Interviewer: The target is a bacterial VOC domain-containing protein.

Target sequence: MLGSQNIDVSRYFYSSLMDMMGAKKVADSKTFLAWSFGDEKPVLAIGTPFDGEDASYGNGTMVALAASSVEDVDKLHKKALALGGQNEGDPGVRSGGFYCAYFRDLDGNKLNFHCKP

Starting minibinder sequence: GPSPEAVAHADDNGNPFAVIVVPDGKLKKGKWALAARVQKDKNGKLIATIFGHNDKDDVVFEVDASEVLDKNGKFDADKVIAAFDAR

Predicted structure:
Amino acid sequence: MLGSQNIDVSRYFYSSLMDMMGAKKVADSKTFLAWSFGDEKPVLAIGTPFDGEDASYGNGTMVALAASSVEDVDKLHKKALALGGQNEGDPGVRSGGFYCAYFRDLDGNKLNFHCKP
Amino acid sequence: GPSPEAVAHADDNGNPFAVIVVPDGKLKKGKWALAARVQKDKNGKLIATIFGHNDKDDVVFEVDASEVLDKNGKFDADKVIAAFDAR
Repeated sequence: MLGSQNIDVSRYFYSSLMDMMGAKKVADSKTFLAWSFGDEKPVLAIGTPFDGEDASYGNGTMVALAASSVEDVDKLHKKALALGGQNEGDPGVRSGGFYCAYFRDLDGNKLNFHCKP
Repeated sequence: GPSPEAVAHADDNGNPFAVIVVPDGKLKKGKWALAARVQKDKNGKLIATIFGHNDKDDVVFEVDASEVLDKNGKFDADKVIAAFDAR
């Protein structure tokens, strides 16, 4: 689960990205968001920290999101930056042969979009 | 009628960031999701970036921070709306 200091800001950031990925929203409350990517696939879950702790979870970890094509990786990364996300690595092939693009959301969580080219 | 509001927190670098809750009909350009960030430019001047999104377009542009903040340094949703509509 990714941490959020303010679920309304996370809803703003992730709603368009998840729609572009074809994910289905499965939870939406004042403290929690979740999207499903289909059967037997991970759920992306976002929540506020319990009892006033900062949303700093994900330090040293990274959420990896599988996209359908090189073109989708490029489009999703560009969209994440246009929503106010921080660039952590332009789209390109990395060691291991996957096409990857890296960013941080508005709470500092690290994510990537990737595909096999 | 309902008033616009700004829902703000600091981003990962500590820059103020707000999502603008915009009631229907408050924007000249139709239905848009709006946000703003305030940060210093290379000269130390406070600037704001306004982010606008709808089904077709993404619009990102800079204005002086005074165009998105009130006199107390808090985000002012009406100012963000006005700056976006003036674009």

Designer: All structures and binding outcomes here are computational estimates, and none has been measured.

Interviewer: What does D12E+A35Y do to the binder?

Designer: Predicted binding is greatly reduced, so the starting design stays. Originally, binder Asp12 sits in a loop against target Gly108, and Ala35, on strand 3, lies against target Tyr12. The variant cannot be placed reliably on the target. A tyrosine may be too bulky for the alanine's space, but either change could be responsible.

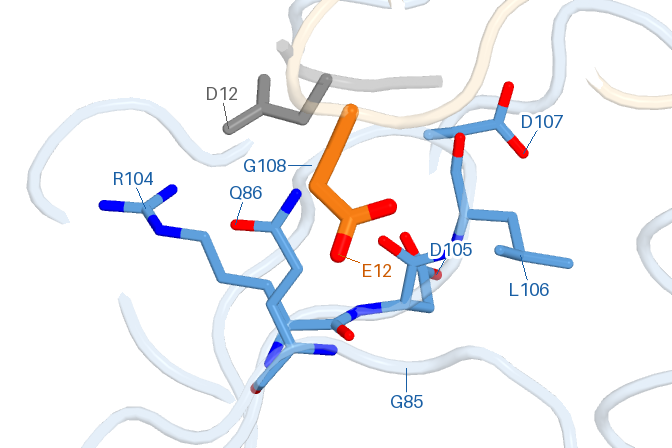
D12E laid onto the earlier design's pose near target Leu106 and Gly108, with the old side chain gray, the new one orange and target residues blue. Here and below, any dashes link polar atoms that lie close in one sampled model; some don't hold up in repeat predictions, and the text doesn't count them.

Interviewer: How does H9W+D12E fare?

Designer: It is much less likely to bind, by the model, and is set aside. Binder His9, on strand 1, touches target Gln5 and Val9 and hydrogen-bonds to the backbone of target Leu106. Tryptophan's larger ring may not fit that arrangement. However, no dependable complex emerges, and D12E again prevents separating the effects.

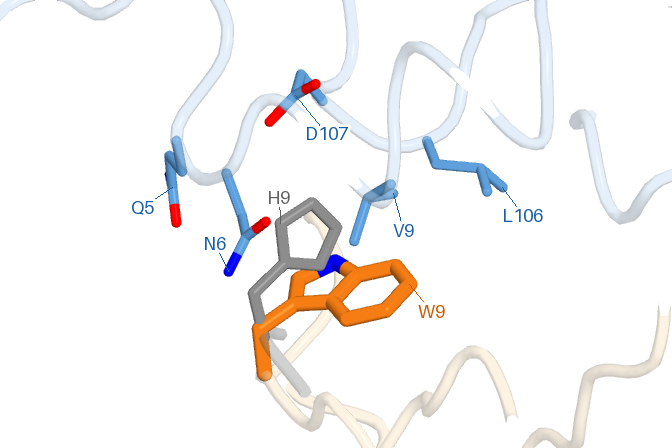
H9W beside target Gln5, Val9 and Leu106.

Interviewer: What about F17Q?

Designer: Predicted affinity falls sharply. Binder Phe17, on strand 2, rests against target Val9, Tyr12 and Leu106, a largely hydrophobic patch. With glutamine, the binder's position becomes uncertain. A polar amide is probably a poor substitute for a ring covering that surface, so phenylalanine stays.

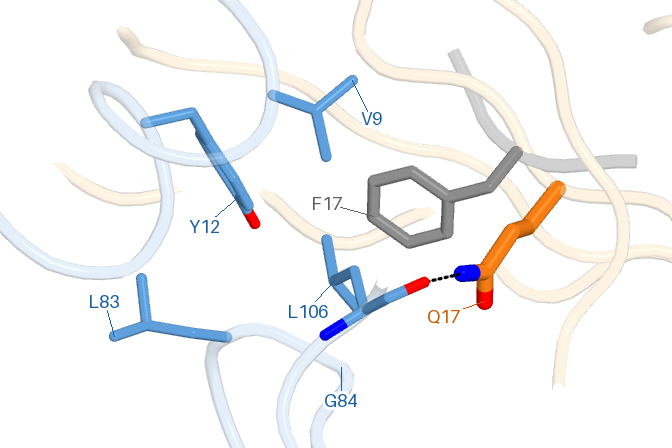
F17Q with target Val9, Tyr12 and Leu106.

Interviewer: And F17N+A33V?

Designer: The pair is predicted to impair binding severely, and neither change is kept. Asparagine puts another amide in place of the binder's ring, while valine enlarges Ala33, which meets target Tyr12 from strand 3. There is no trustworthy pose to inspect. Given F17Q, losing the ring is a plausible cause, though valine's effect is unknown.

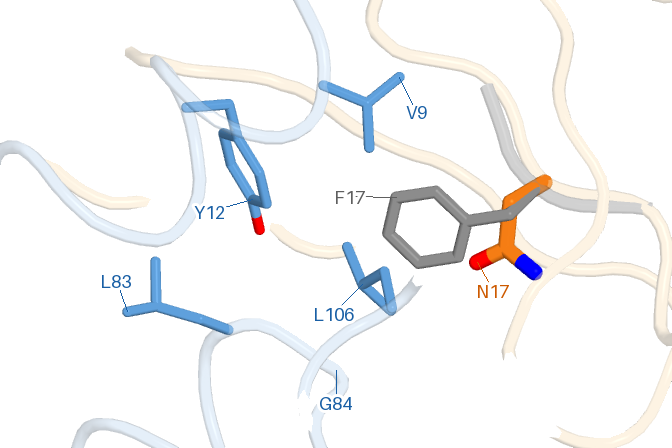
F17N laid onto the earlier design's pose, near target Val9, Tyr12 and Leu106.

Interviewer: What happens with D12P?

Designer: Predicted affinity rises greatly, making this the best design so far. Binder Pro12 keeps the aspartate's contact with target Gly108 and adds target Leu106. Elsewhere, binder Val7 now meets target Asn6. Proline offers a nonpolar ring and restricts the backbone, so it may both cover the leucine and steady the loop.

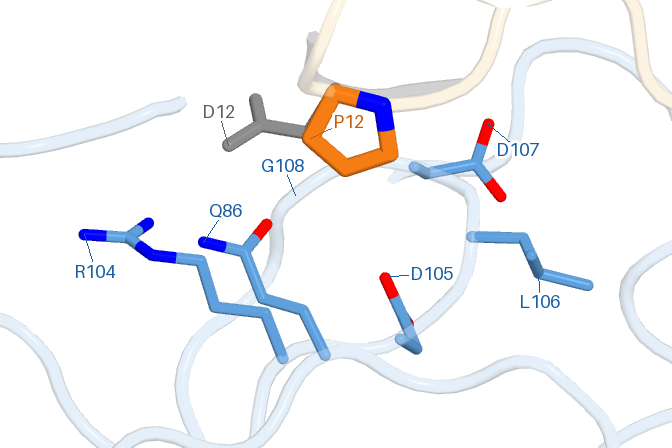
D12P beside target Leu106 and Gly108.

Interviewer: With Pro12 carried forward, what does F17I+N54Y do?

Designer: Predicted binding drops steeply, and the pair is discarded. Binder Ile17 reaches only target Leu106, giving up Val9 and Tyr12. On strand 4, binder Asn54 grazes target Lys79, whereas Tyr54 finds no lasting partner. The binder also loses Pro12's contact with target Leu106, Arg37's packing against target Gly84 and His53's hydrogen bond to target Tyr12, suggesting that the changes loosen a wide area.

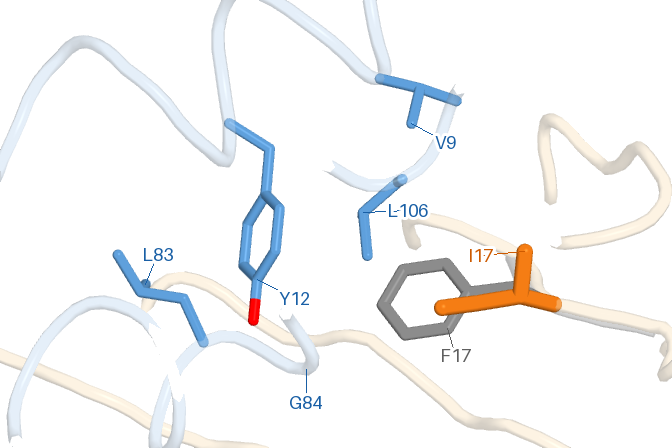
F17I with target Val9, Tyr12 and Leu106.

Interviewer: How does A35L compare?

Designer: It is far less likely to bind, by the model, so Ala35 stays. The leucine still touches target Tyr12 and also reaches target Leu106. But binder His9 trades its packing against target Gln5 and Leu106 for Asn6, which binder Val7 no longer touches. The extra bulk seems to gain a local contact by disturbing the neighboring fit.

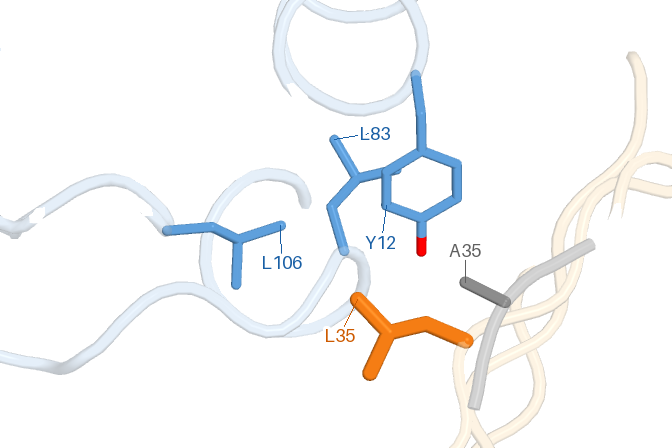
A35L among target Tyr12, Leu83 and Leu106.

Interviewer: What is the outcome for F17Y?

Designer: Predicted binding is strongly reduced, and the change is dropped. Binder Tyr17 retains target Val9 and Leu106 and hydrogen-bonds to the backbone of target Leu83, but loses target Tyr12. Binder His53 also loses its hydrogen bonds to target Tyr12 and the Ala82 backbone. Accommodating the hydroxyl apparently costs more than its new bond returns.

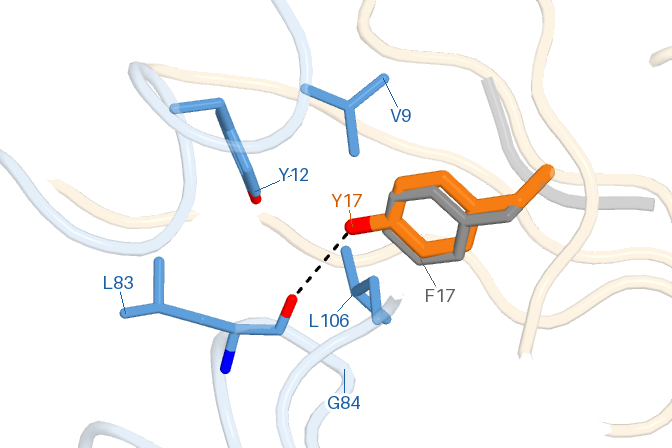
F17Y near target Val9, Tyr12, Leu83 and Leu106.

Interviewer: And A10I+A33Q?

Designer: This is predicted to improve binding, and both changes join Pro12 in the best design so far. Where binder Ala33 simply lies against target Tyr12, the longer, polar Gln33 hydrogen-bonds to target Ser16. Binder Ile10, on strand 1, only brushes target Gln5 and Leu106, like the alanine before it. Binder His9 regains its hydrogen bond to the target's Leu106 backbone, while Val7 leaves target Asn6. The added bonds may help, as may isoleucine's preference for strands, but neither change can take sole credit.

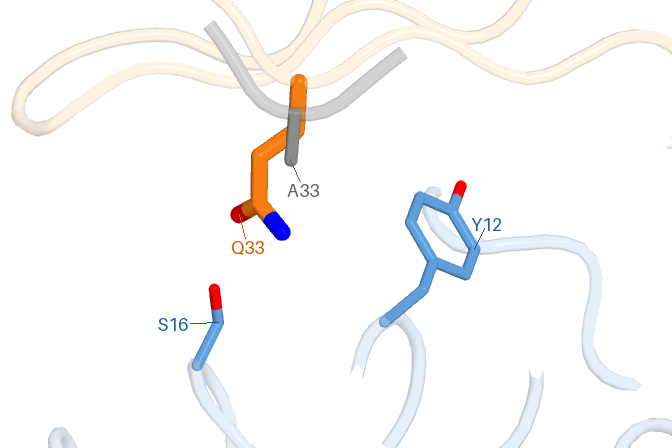
A33Q beside target Tyr12 and Ser16.

Interviewer: What does F17Y do on this background?

Designer: Predicted affinity again falls a long way, so Phe17 remains. Here the binder's phenylalanine contacts target Tyr12 and Leu106, while the tyrosine variant has no reliable placement. The same result on two backgrounds suggests that this site tolerates an added hydroxyl poorly.

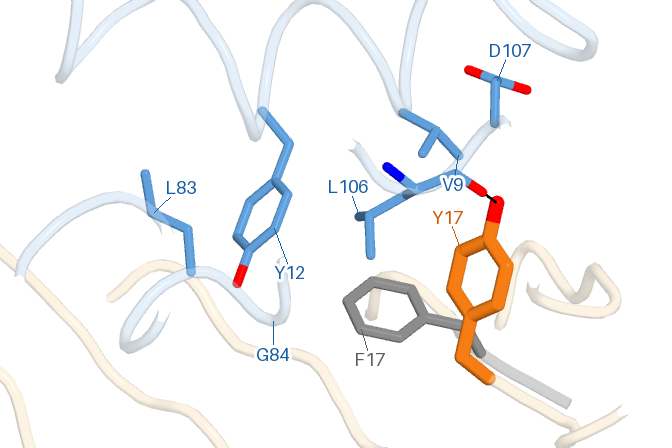
F17Y with target Tyr12, Leu83 and Leu106.

Interviewer: How about V21K+D58F?

Designer: Predicted binding is improved, and this becomes the best design so far. Binder Val21, on strand 2, has no persistent target contact, but Lys21 reaches target Asp8 and forms a salt bridge. On strand 5, Phe58 gives up the aspartate's salt bridge with target Lys79, keeps target Ala82 and adds target Lys78, perhaps along that lysine's hydrocarbon stem. Binder His53 now lies against target Lys79 and hydrogen-bonds to it instead of Tyr12. Both the new charge pairing and the nonpolar contact may contribute.

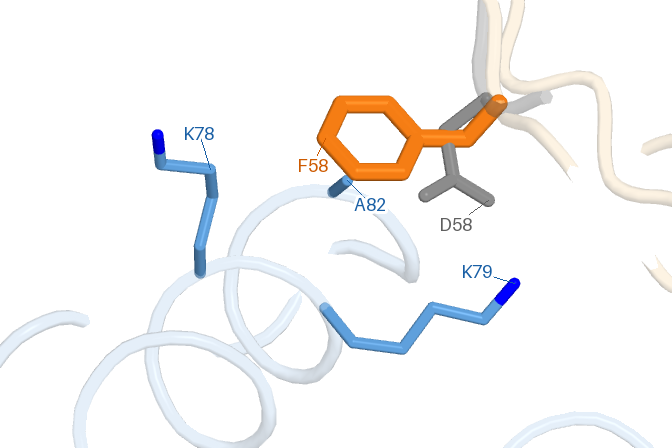
D58F near target Lys78, Lys79 and Ala82.

Interviewer: Keeping those two changes, what follows from H53M?

Designer: Predicted binding is heavily impaired, so histidine stays. From strand 4, binder His53 contacts target Lys79, Ala82 and Leu83, with hydrogen bonds to Lys79 and the Ala82 backbone. The methionine variant yields no convincing complex. Its flexible, nonpolar side chain probably cannot replace a ring that both packs and hydrogen-bonds.

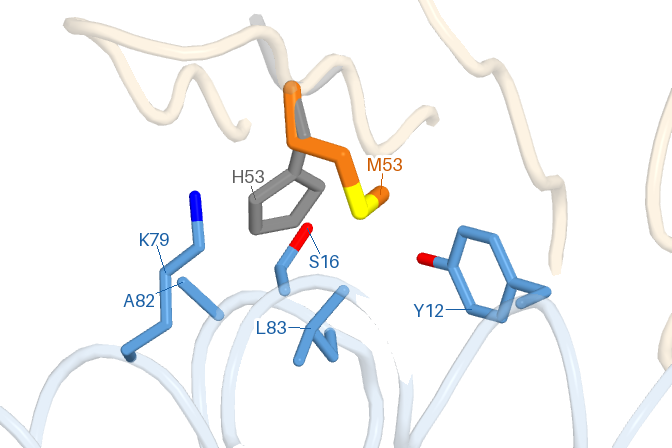
H53M laid onto the earlier design's pose, near target Lys79, Ala82 and Leu83.

Interviewer: What about L34A+A35I?

Designer: By the model, it is much less likely to bind, and it is not kept. On strand 3, binder Leu34 only skims target Tyr12, while Ala35 sits against it. The variant's contacts are too uncertain to read. Crowding at position 35 would agree with the tyrosine and leucine variants, though trimming Leu34 could also weaken the binder's own fold.

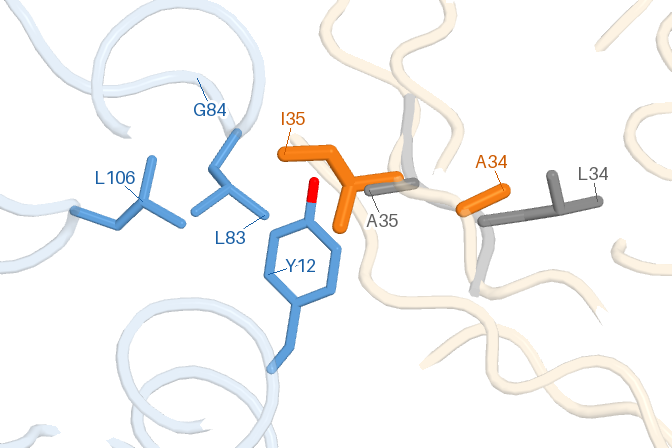
L34A+A35I laid onto the earlier design's pose, near target Tyr12, Leu83 and Leu106.

Interviewer: How does V19I+W32Y turn out?

Designer: Predicted affinity falls, though less steeply, and both changes are dropped. Binder Val19, on strand 2, contacts target Val9 and Tyr12, while Ile19 exchanges Val9 for Asp8. Binder loop position 32 makes no consistent target contact with either ring. Binder Lys21 and Gln33 lose their packing against target Asp8 and Tyr12, respectively, although Asn54's backbone gains a hydrogen bond to target Lys79. The larger isoleucine may nudge its neighbors, but its effect is not isolated.

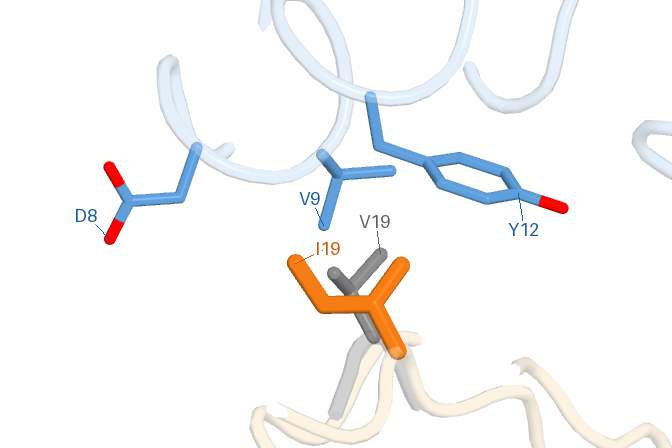
V19I beside target Asp8, Val9 and Tyr12.

Interviewer: And L34G+H53V?

Designer: Predicted binding is greatly reduced, leaving the best design so far unchanged. Binder Val53 only brushes target Lys79, without the histidine's hydrogen bonds or close fit against that helix. Binder Gly34, like the leucine, has marginal contact with target Tyr12. The lost histidine contacts could explain the result, and glycine may also destabilize the strand.

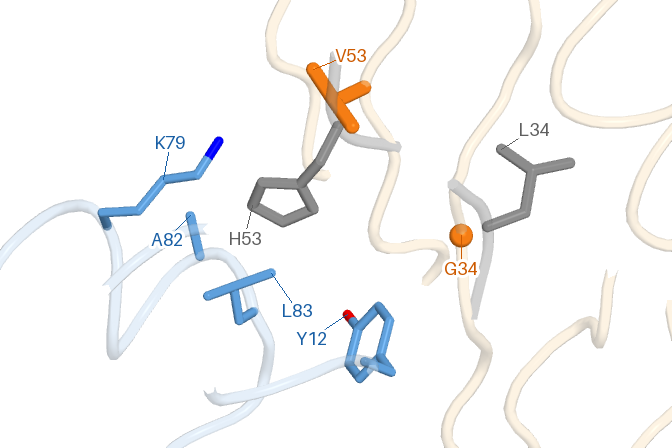
L34G+H53V with target Tyr12, Lys79, Ala82 and Leu83.

Interviewer: What does F17I do by itself?

Designer: It is predicted to impair binding severely and is set aside. Binder Phe17 spans target Tyr12 and Leu106, whereas isoleucine reaches only Leu106. With no accompanying change this time, the result suggests that being hydrophobic is not enough, and that the ring's reach and flat shape matter.

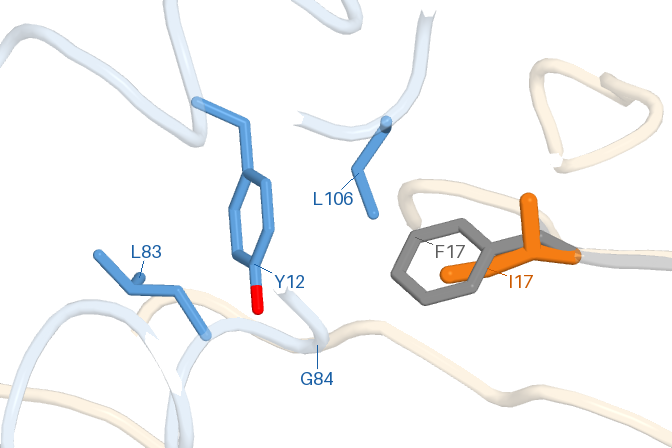
F17I near target Tyr12 and Leu106.

Interviewer: What happens with V19F+V60I?

Designer: Predicted affinity drops sharply, so both valines stay. Binder Val19 meets target Val9 and Tyr12, and Val60, on strand 5, meets target Ala82. With both enlarged, no dependable bound arrangement appears. Overfilling is plausible, particularly with phenylalanine, but the pair does not show which site objects.

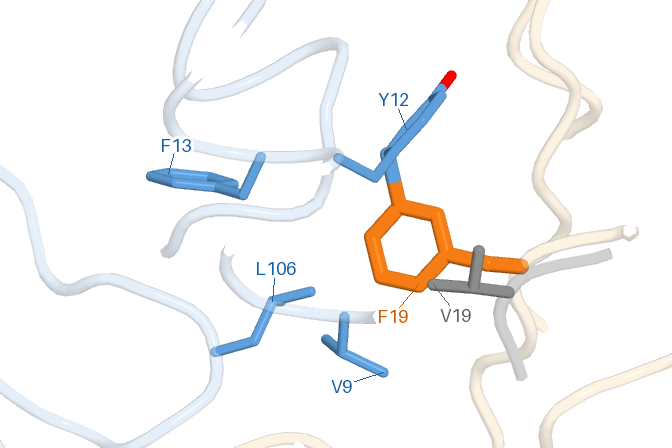
V19F among target Val9, Tyr12, Phe13 and Leu106.

Interviewer: How does I10N+F58L fare?

Designer: The model makes it far less likely to bind, and neither change is retained. Binder Leu58 keeps target Ala82 but loses the phenylalanine's contact with target Lys78. Binder Asn10, like isoleucine, only grazes target Gln5 and Leu106. Binder His9, Gln33 and His53 also lose packing against target Gln5, Tyr12 and Lys79, respectively. Shorter reach at position 58, a less stable strand at position 10, or both could loosen the interface.

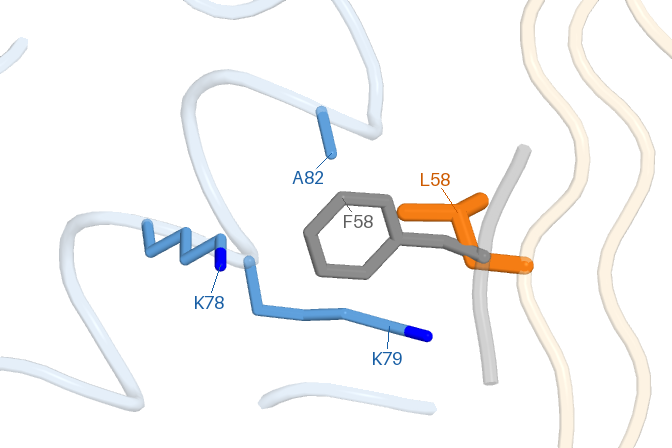
F58L beside target Lys78, Lys79 and Ala82.

Interviewer: And H53V alone?

Designer: Predicted binding is strongly reduced, so His53 stays. The variant cannot be positioned with confidence, and valine has no side-chain group to reproduce the histidine's hydrogen bonds to target Lys79 and Ala82. Binder Leu34 is intact here, so this replacement is enough to cause a large predicted loss.

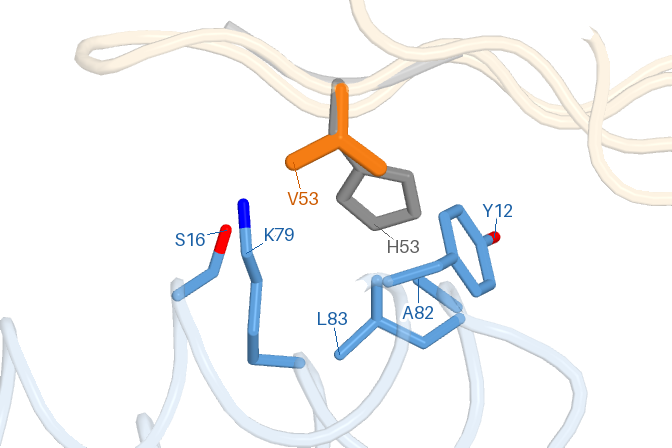
H53V laid onto the earlier design's pose, near target Lys79, Ala82 and Leu83.

Interviewer: Which design ranks highest overall?

Designer: The one carrying A10I+D12P+V21K+A33Q+D58F. By the model, it is far more likely to bind than the start, and its interface is predicted with confidence.

Its sequence: GPSPEAVAHIDPNGNPFAVIKVPDGKLKKGKWQLAARVQKDKNGKLIATIFGHNDKDFVVFEVDASEVLDKNGKFDADKVIAAFDAR

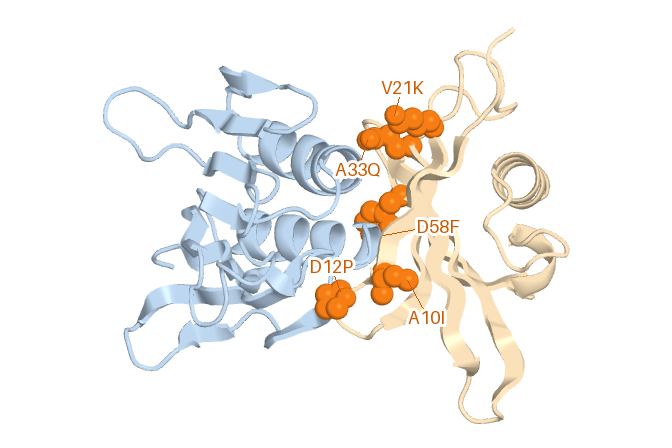
The whole final complex, with the target pale blue, the binder pale orange and side chains that differ from the start as orange spheres.

Interviewer: What does this target want from a binder?

Designer: The predictions favor a close-fitting sheet over target Val9, Tyr12 and Leu106, with phenylalanine at binder position 17, a compact valine at 19 and a small alanine at 35. They also favor histidine at 53, combining packing with hydrogen bonds at target Lys79 and Ala82, and proline at 12, against target Leu106 and Gly108.

Around these, the preferences come from paired changes: Gln33 reaching target Ser16, together with Ile10, and Lys21 pairing with target Asp8, together with Phe58 against target Lys78 and Ala82. Binder His9, Asn13 and Arg37 supply hydrogen bonds to target Leu106, Gln86 and Gly84, respectively, while Phe51 and Val60 cover target Ala82, though none of these is varied alone.

The predictions argue against amides, isoleucine or even tyrosine at binder position 17, methionine or valine at 53, and extra bulk at 35 and possibly 19. They also disfavor gaining one contact at the expense of the surrounding fit.